Side-chain swaps in a minibinder against a streptococcal RelE/ParE family toxin

Target, a Streptococcus type II toxin-antitoxin system RelE/ParE family toxin (possibly one domain of it): MDRYKVELAPEVFEQIQSIKNYITVVLQSLVNADRTVERIFDDLERLELFPERGFDADEKVGVQLSKHVKSRGISISKGSYLAFYTIKEDEKLVYVTHLVSSKSDYASLFKL

Starting minibinder, 69 residues: DDDDDDIQSDLHKLMRAVYRMAVAKRKEARENGEDSSVVIILNSLESFMFSFFVKLIRFFLREREEEEE

Co-folded model of the target and the binder:
Amino acid sequence: MDRYKVELAPEVFEQIQSIKNYITVVLQSLVNADRTVERIFDDLERLELFPERGFDADEKVGVQLSKHVKSRGISISKGSYLAFYTIKEDEKLVYVTHLVSSKSDYASLFKL
Amino acid sequence: DDDDDDIQSDLHKLMRAVYRMAVAKRKEARENGEDSSVVIILNSLESFMFSFFVKLIRFFLREREEEEE
């Protein structure tokens, strides 16, 4: 089985921390925060195998998300979030560039 | 072979290890009946370490992007 390295952009780590803080502070459950963050990391780790299965993220968002490369996406954490990523085949590298709420107007974040 | 890629992989692995350790320690503290101040301190330490690793990841990623331009 081909295994890819999975790297996360700093912004994705910051979003994960934001999710944790929201669940901890607003929903008042550090237990659920820990469970959710662990699920996010586990789901992103699955990209080590068969990352080509992801949907066409550029088409779904309506803009090209990454300079010079197509972006793919997967739904994670029981459908609560979408993760967008690119694949560098020559390096066997999956680079996760974005993590957004499935219910947000995320397309507006990429408009100029 | 590039050193920046190895650094990114190491930072990712270390950050994941710190997170898992913090979760395990918080779970253990709750099971032992320790008061909420211990859990809060562990959470604050984790947050500090997380922010530090993100800054390092961003720094070395910036150098990689500059080389590609």
């Amino acid at each position: 089985m081909d295994r890819y390295k999975v790297e996360l952009a700093p912004e994705v780590f910051e979003q994960i921390q934001s999710i944790k803080n929201y669940i901890t502070v607003v929903l008042q459950s550090l237990v659920n925060a820990d469970r959710t963050v662990e699920r996010i990391f586990d789901d992103l780790e699955r990209l080590e195998l068969f990352p080509e299965r992801g949907f066409d993220a550029d088409e779904k968002v309506g803009v090209q998300l990454s300079k010079h490369v197509k972006s793919r996406g997967i739904s994670i954490s029981k459908g609560s979030y979408l993760a967008f990523y690119t694949i560098k085949e020559d390096e066997k590298l999956v680079y996760v560039t974005h993590l957004v709420s499935s219910k947000s107007d995320y397309a507006s974040l990429f408009k100029l | 072979d590039d050193d920046d890629d190895d650094i990114q992989s190491d930072l990712h692995k270390l950050m994941r290890a710190v997170y898992r350790m913090a979760v395990a320690k918080r779970k253990e503290a709750r099971e032992n009946g320790e008061d909420s101040s211990v859990v809060i301190i562990l959470n604050s330490l984790e947050s500090f370490m997380f922010s530090f690793f993100v800054k390092l990841i961003r720094f070395f990623l910036r150098e990689r992007e500059e080389e590609e331009e």

The site lay mainly on two helices and a strand of the target. Its hydrophobic residues, including P10, F13, L30, V37 and F41, were bordered by the acidic E7, E11, E14, D34, E38, D42 and E45 and the basic K20. The binder met this surface with two helices. All structures were modelled, and every effect on binding was judged by computation rather than measured. Each trial applied one or more swaps to the template, meaning the best design up to that point.

In trial 1, N43D in the binder weakened predicted binding. Binder N43, on helix 2, had hydrogen-bonded to target K20 and rested against target L30. An aspartate could in principle pair with the lysine, but the variant could not be placed reliably, so its contacts offered no explanation. The starting design remained the template.

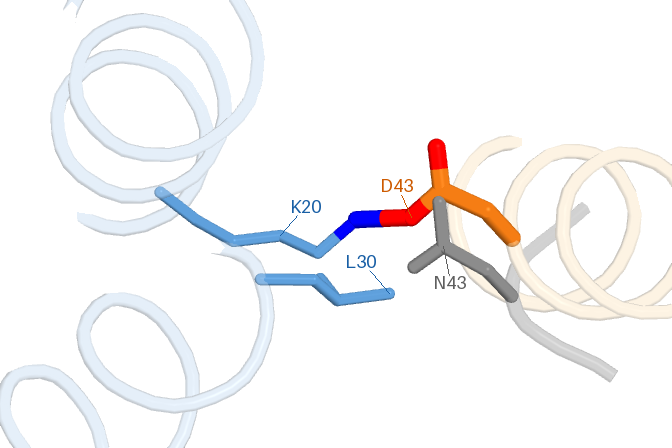
N43D beside target K20 and L30, with the old side chain in gray, the new one in orange and target residues in blue. The close-ups each come from a single predicted structure, whose polar contacts are dashed; only those that persist from model to model count as bonds in the text.

Trial 2 made Y19F on helix 1, and predicted binding went up. The tyrosine had hydrogen-bonded to the target backbone at D34 and E38 while lying against V37, E38 and F41. Phenylalanine gave up the hydrogen bonding but touched all of these residues. The pocket probably rewarded the ring itself, with the hydroxyl failing to repay the cost of leaving water. Y19F was carried forward.

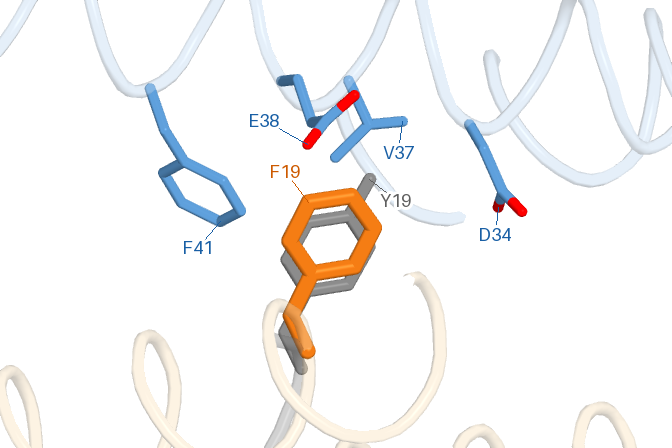
Y19F with target D34, V37, E38 and F41.

In trial 3, the binder was changed by F19S, R26G and E46D. What followed was a severe impairment of predicted binding, and no dependable model of the complex. The swaps removed the ring from the pocket, deleted a salt bridge to target D34 and shortened the acid that had reached target K20. Any of these could have been responsible, and none was kept.

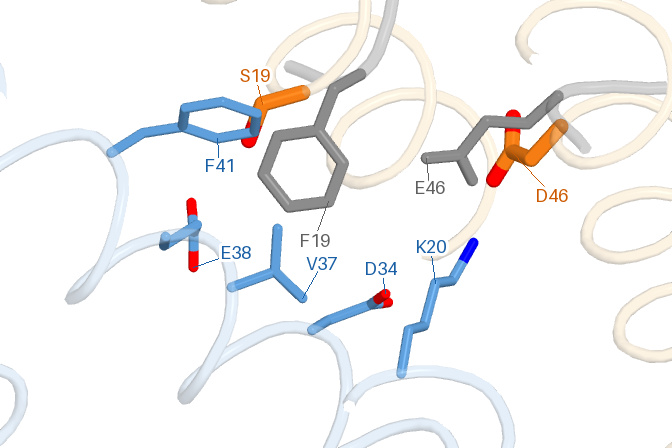
F19S and E46D, laid onto the earlier design's pose, with target K20, D34, V37, E38 and F41.

Computationally, the binder carrying Q8H, R16K and R64Q in trial 4 bound far less favorably than the template. Binder H8 only grazed target E7, and binder Q64 lost the arginine's salt bridge to that residue. Binder K16 stayed against target F41 and formed a salt bridge with target E45. The weaker hold on E7 was a plausible cause, though no swap was tested alone. The set was discarded.

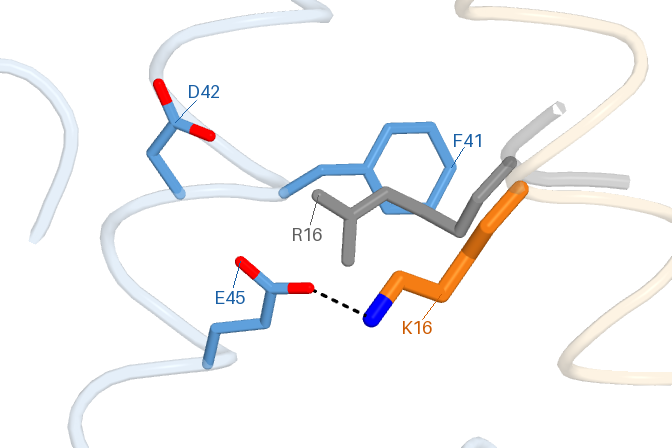
R16K with target F41, D42 and E45.

The V23A, E46D and S51Q variant of trial 5 had a much lower predicted affinity and was dropped. Local contacts changed little: binder A23 still touched target D34, binder D46 still paired with target K20, and position 51 remained at the fringe of target Q17. Elsewhere, binder F19 gained contact with target K20, while binder H12 lost its hydrogen bond to the backbone of target L8. These shifts did not clearly account for so large a decline.

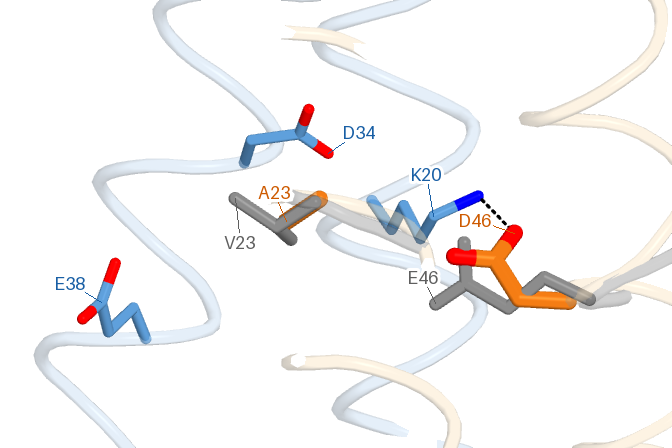
V23A and E46D with target K20, D34 and E38.

In trial 6, F19S, R30E and V39A greatly weakened predicted binding and were not retained. The variant had no reliable placement. In the template, binder R30 lay against target V31, and binder V39 only brushed target L30. As in trial 3, serine was too small to fill the space of the position 19 ring, which made it a likely but unproven contributor.

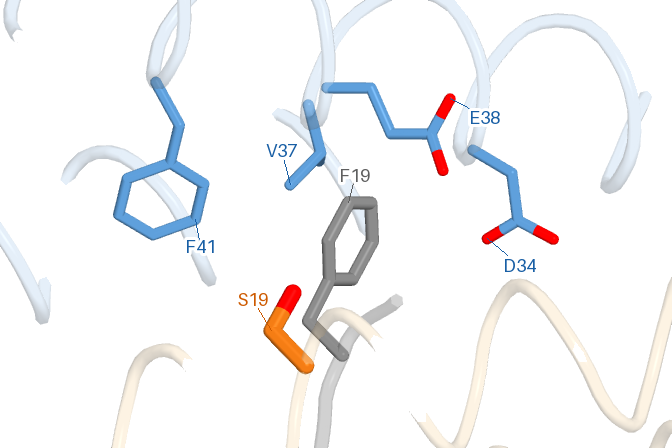
F19S with target D34, V37, E38 and F41.

Trial 7 made R58F on helix 2, and predicted binding fell sharply. The arginine had lain against target P10 and formed salt bridges with target E11 and E14. Phenylalanine touched P10 and E14 but could balance neither charge, and a new hydrogen bond from binder S47 to target K20 evidently did not compensate. This acidic patch appeared to need a cation, and R58 stayed.

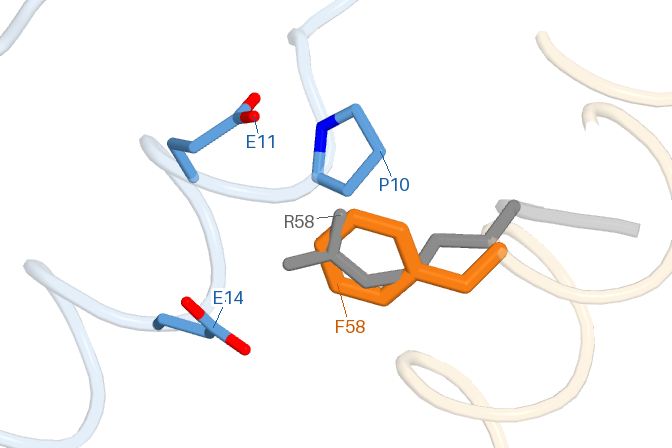
R58F with target P10, E11 and E14.

In trial 8, the binder was changed by R26E alone, with severe impairment of predicted binding. Binder R26, on helix 1, had touched target L30 and paired with target D34, despite sitting close to the like-charged target K20. The variant's position was too uncertain to give contacts, but the reversal presumably turned attraction to D34 into repulsion. The template was unchanged.

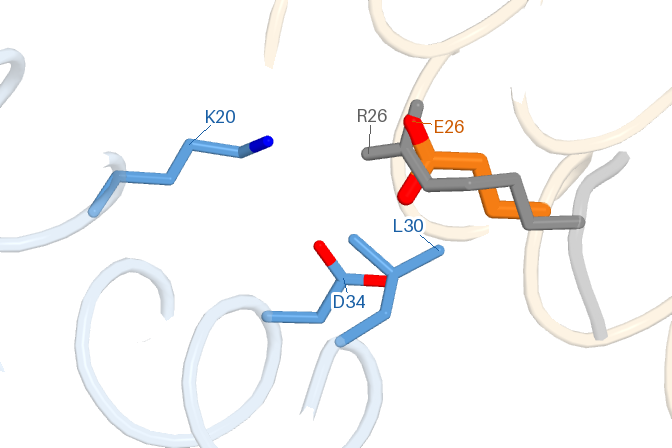
R26E with target K20, L30 and D34.

Computationally, the binder carrying M15I in trial 9 bound more favorably than the template. Both side chains rested against target F13 from helix 1, so the contacts did not explain the gain. The branched, less flexible isoleucine may have fitted the ring with less loss of freedom. M15I joined the template.

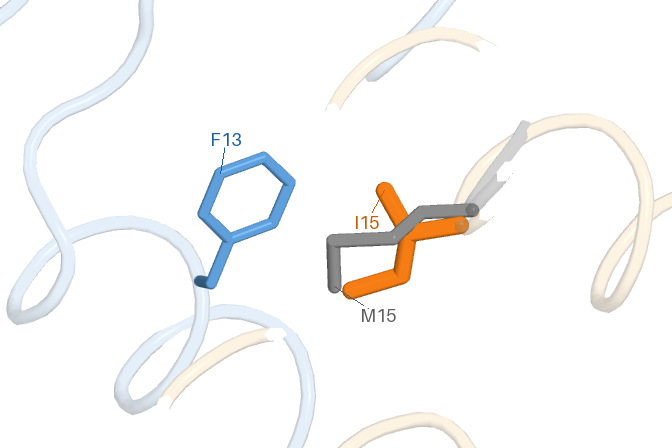
M15I with target F13.

Trial 10 applied N43D to the updated template, and the variant's predicted affinity was lower. This time the model showed binder D43 in a salt bridge with target K20 and still against target L30, while binder S51 gained a hydrogen bond to target Q17. Binder E46 already paired with that lysine, so a second acid may have added little while paying to sit beside a leucine. N43 was retained.

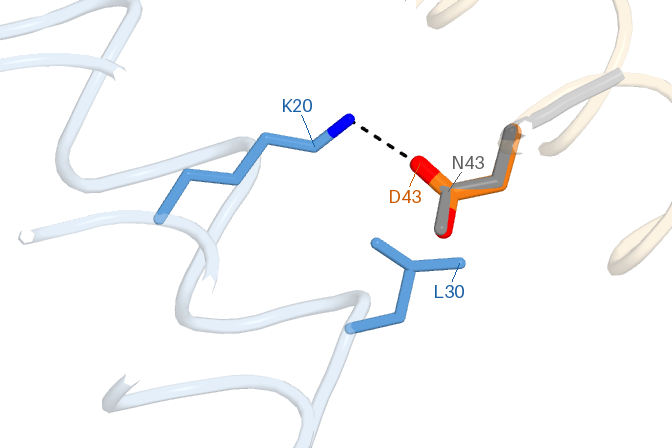
N43D with target K20 and L30.

In trial 11, I57Y, L61A and E68P weakened predicted binding. Binder Y57 reached beyond target F13 to L8 and P10 and hydrogen-bonded to the L8 backbone. Binder A61 still touched target P10, and the loop proline removed an acid near target E91. Other contacts shifted: binder R30 gained a salt bridge to target D34, while binder Q8 left target E7 and binder V54 left target P10. The bulky tyrosine may have displaced its neighbors, but the cause was not isolated, and all three swaps were dropped.

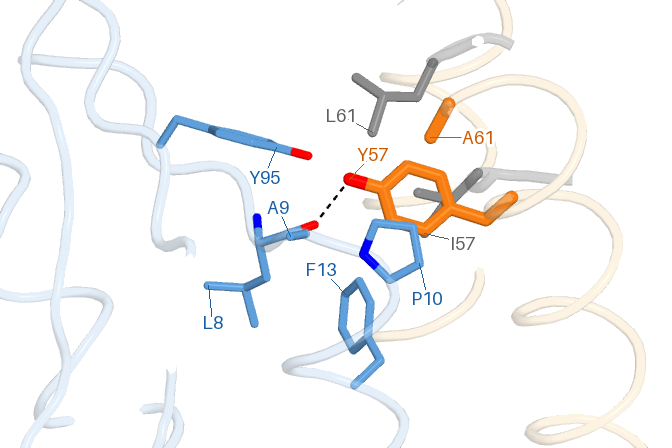
I57Y and L61A with target L8, A9, P10, F13 and Y95.

Trial 12 made R20K, R30P and R58Y, and predicted binding went down steeply. The binder's new lysine lost the salt bridges to target D42 and E45. The proline, a poor fit for a helix, lost target V31. Binder Y58 hydrogen-bonded to target E14 but no longer offered a charge to E11 or E14, and binder N43 also let go of target K20 and L30. The damage was probably spread across both helices, and nothing was kept.

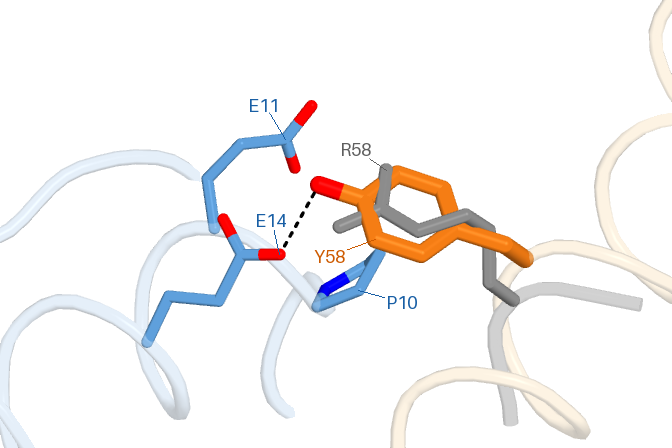
R58Y with target P10, E11 and E14.

In trial 13, the binder was changed by Q8D, R26H and N43K. Predicted binding was severely impaired, and the complex could not be modelled with confidence. On the template's geometry, the swaps would have put an acid near target E7, a shorter and mostly neutral residue opposite target D34, and a cation near target K20. Each was electrostatically unpromising, and the set was discarded.

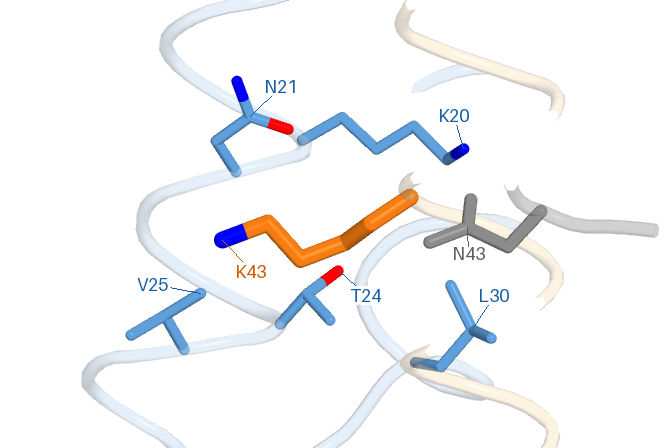
N43K, laid onto the earlier design's pose, with target K20, N21, T24, V25 and L30.

Computationally, the binder carrying H12R, R26N and L61I in trial 14 bound far less favorably, again without a reliable placement. Binder H12 had fitted against target E7, L8 and F13, and binder L61 against target P10. Losing the charge at binder position 26 may have been enough, in line with trial 8, although a long arginine might also have crowded the target strand. The template stood.

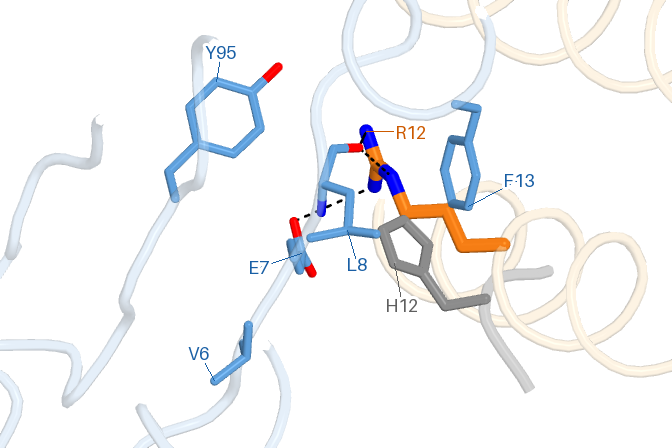
H12R with target V6, E7, L8, F13 and Y95.

Trial 15 repeated R58F on the template that now carried binder I15, and predicted affinity was much lower. The ring touched only target P10, leaving target E11 and E14 without their arginine partner. This supported the inference from trial 7, and R58 was kept.

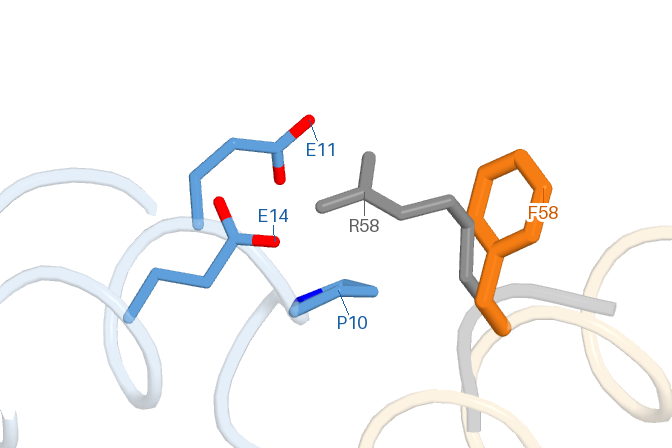
R58F with target P10, E11 and E14.

In trial 16, H12N, E46Y and R58D greatly weakened predicted binding and were set aside. Binder N12 preserved the hydrogen bond to the backbone of target L8. Nearby, binder S9 and R16 gained hydrogen bonds to target E7 and the V6 backbone, respectively, as binder Q8 and R64 released E7. Binder Y46 lost the salt bridge to target K20, and binder D58 brought an acid to the target's E11 and E14 patch. These last two swaps were the likelier causes.

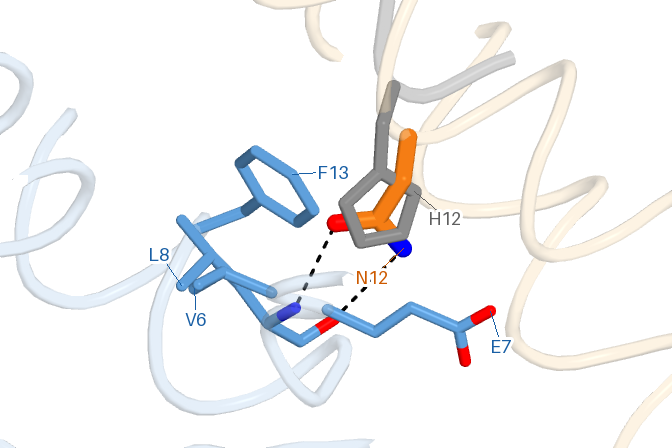
H12N with target V6, E7, L8 and F13.

Trial 17 made H12N, M49L and I57L, and predicted binding went up. The rearrangement around binder N12 matched that in trial 16, and binder R16 also reached target F13. Binder L57 touched target P10 as well as F13, while position 49 had no lasting target contact before or after. Closer hydrophobic packing and the new hydrogen bonds may both have helped, but no single swap could be credited. All three were carried forward, and the result suggested that H12N had not driven the preceding decline.

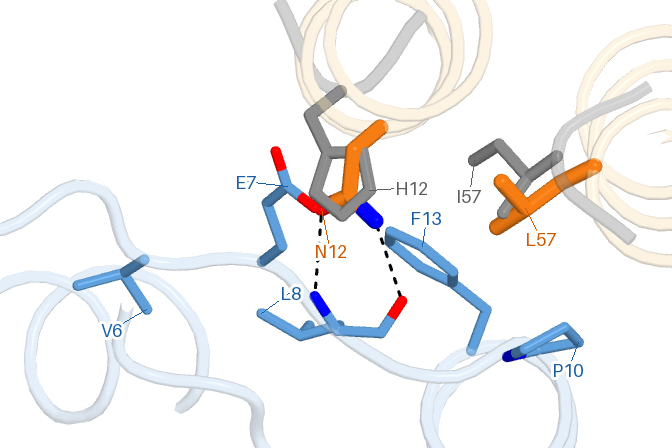
H12N and I57L with target V6, E7, L8, P10 and F13.

In trial 18, the binder was changed by Q8I, K27R and L61E, and predicted binding was enhanced. Binder R27 formed a salt bridge with target E38, where the lysine had made no stable contact. Binder E61 stayed against target P10 and hydrogen-bonded to target Y95, although it lay near the like-charged target E7. Binder I8 only skimmed E7, and binder S9 lost its hydrogen bond there. The new polar contacts plausibly outweighed these costs, and the swaps entered the template together.

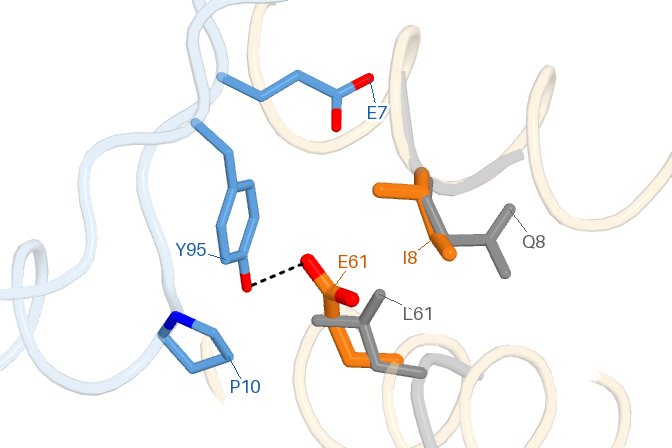
L61E and Q8I with target E7, P10 and Y95.

Computationally, the binder carrying N43D in trial 19 bound less favorably than the template. Binder D43 again paired with target K20 beside L30. Binder V23 gained contact with target E38, while binder S47 lost a backbone hydrogen bond to target Q17. The swap had now lowered predicted binding on three templates, which suggested that a neutral amide suited this partly hydrophobic spot better than an acid. It was not adopted.

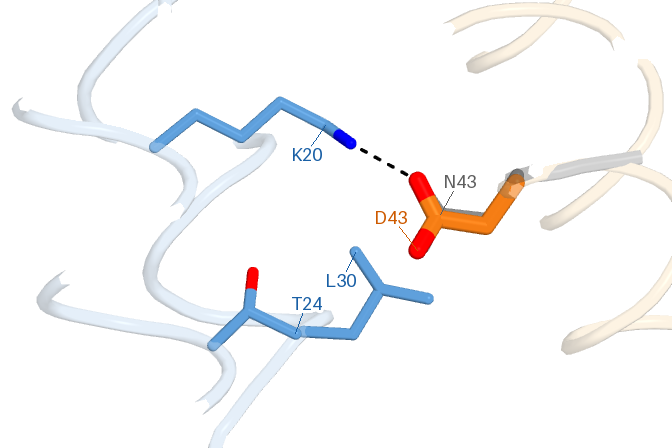
N43D with target K20, T24 and L30.

The best design overall came from trial 18 and carried Q8I, H12N, M15I, Y19F, K27R, M49L, I57L and L61E. Its interface was modelled with confidence, and its predicted binding was far better than that of the starting design.

Final minibinder: DDDDDDIISDLNKLIRAVFRMAVAKRREARENGEDSSVVIILNSLESFLFSFFVKLLRFFEREREEEEE

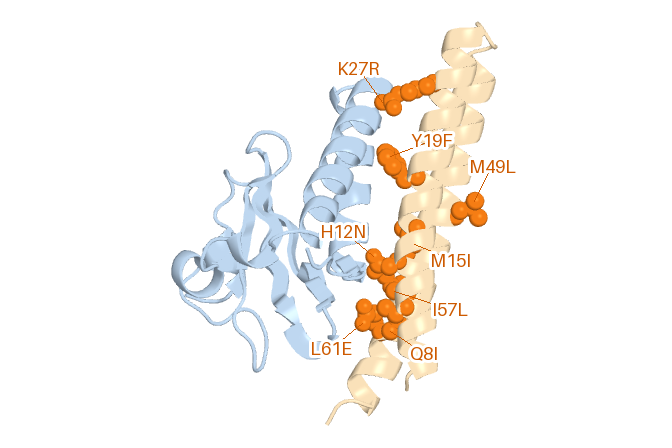
The final complex, with the target in pale blue, the binder in pale orange and side chains that differ from the start as orange spheres.

The predictions favored a hydrophobic center surrounded by matched charges. At binder position 19, phenylalanine was preferred to tyrosine against target V37 and F41. Around target F13 and P10, isoleucine was preferred at binder position 15, alongside binder F50, V54 and L57. Single swaps gave the clearest support for binder R26 opposite target D34, binder R58 opposite target E11 and E14, and a neutral binder N43 beside target K20 and L30.

Support was less direct for the rest of the rim, where swaps came only in groups. There the best model had binder arginines at 16, 20, 27 and 64 facing target acids, binder E46 paired with target K20, binder N12 bonded to the target strand and binder E61 bonded to target Y95. The predictions argued against an acid at binder position 26 or 43 and against trading R58 for an aromatic ring, and more tentatively against a small polar residue at 19. An added salt bridge or hydrogen bond was not, in itself, a dependable sign of stronger predicted binding.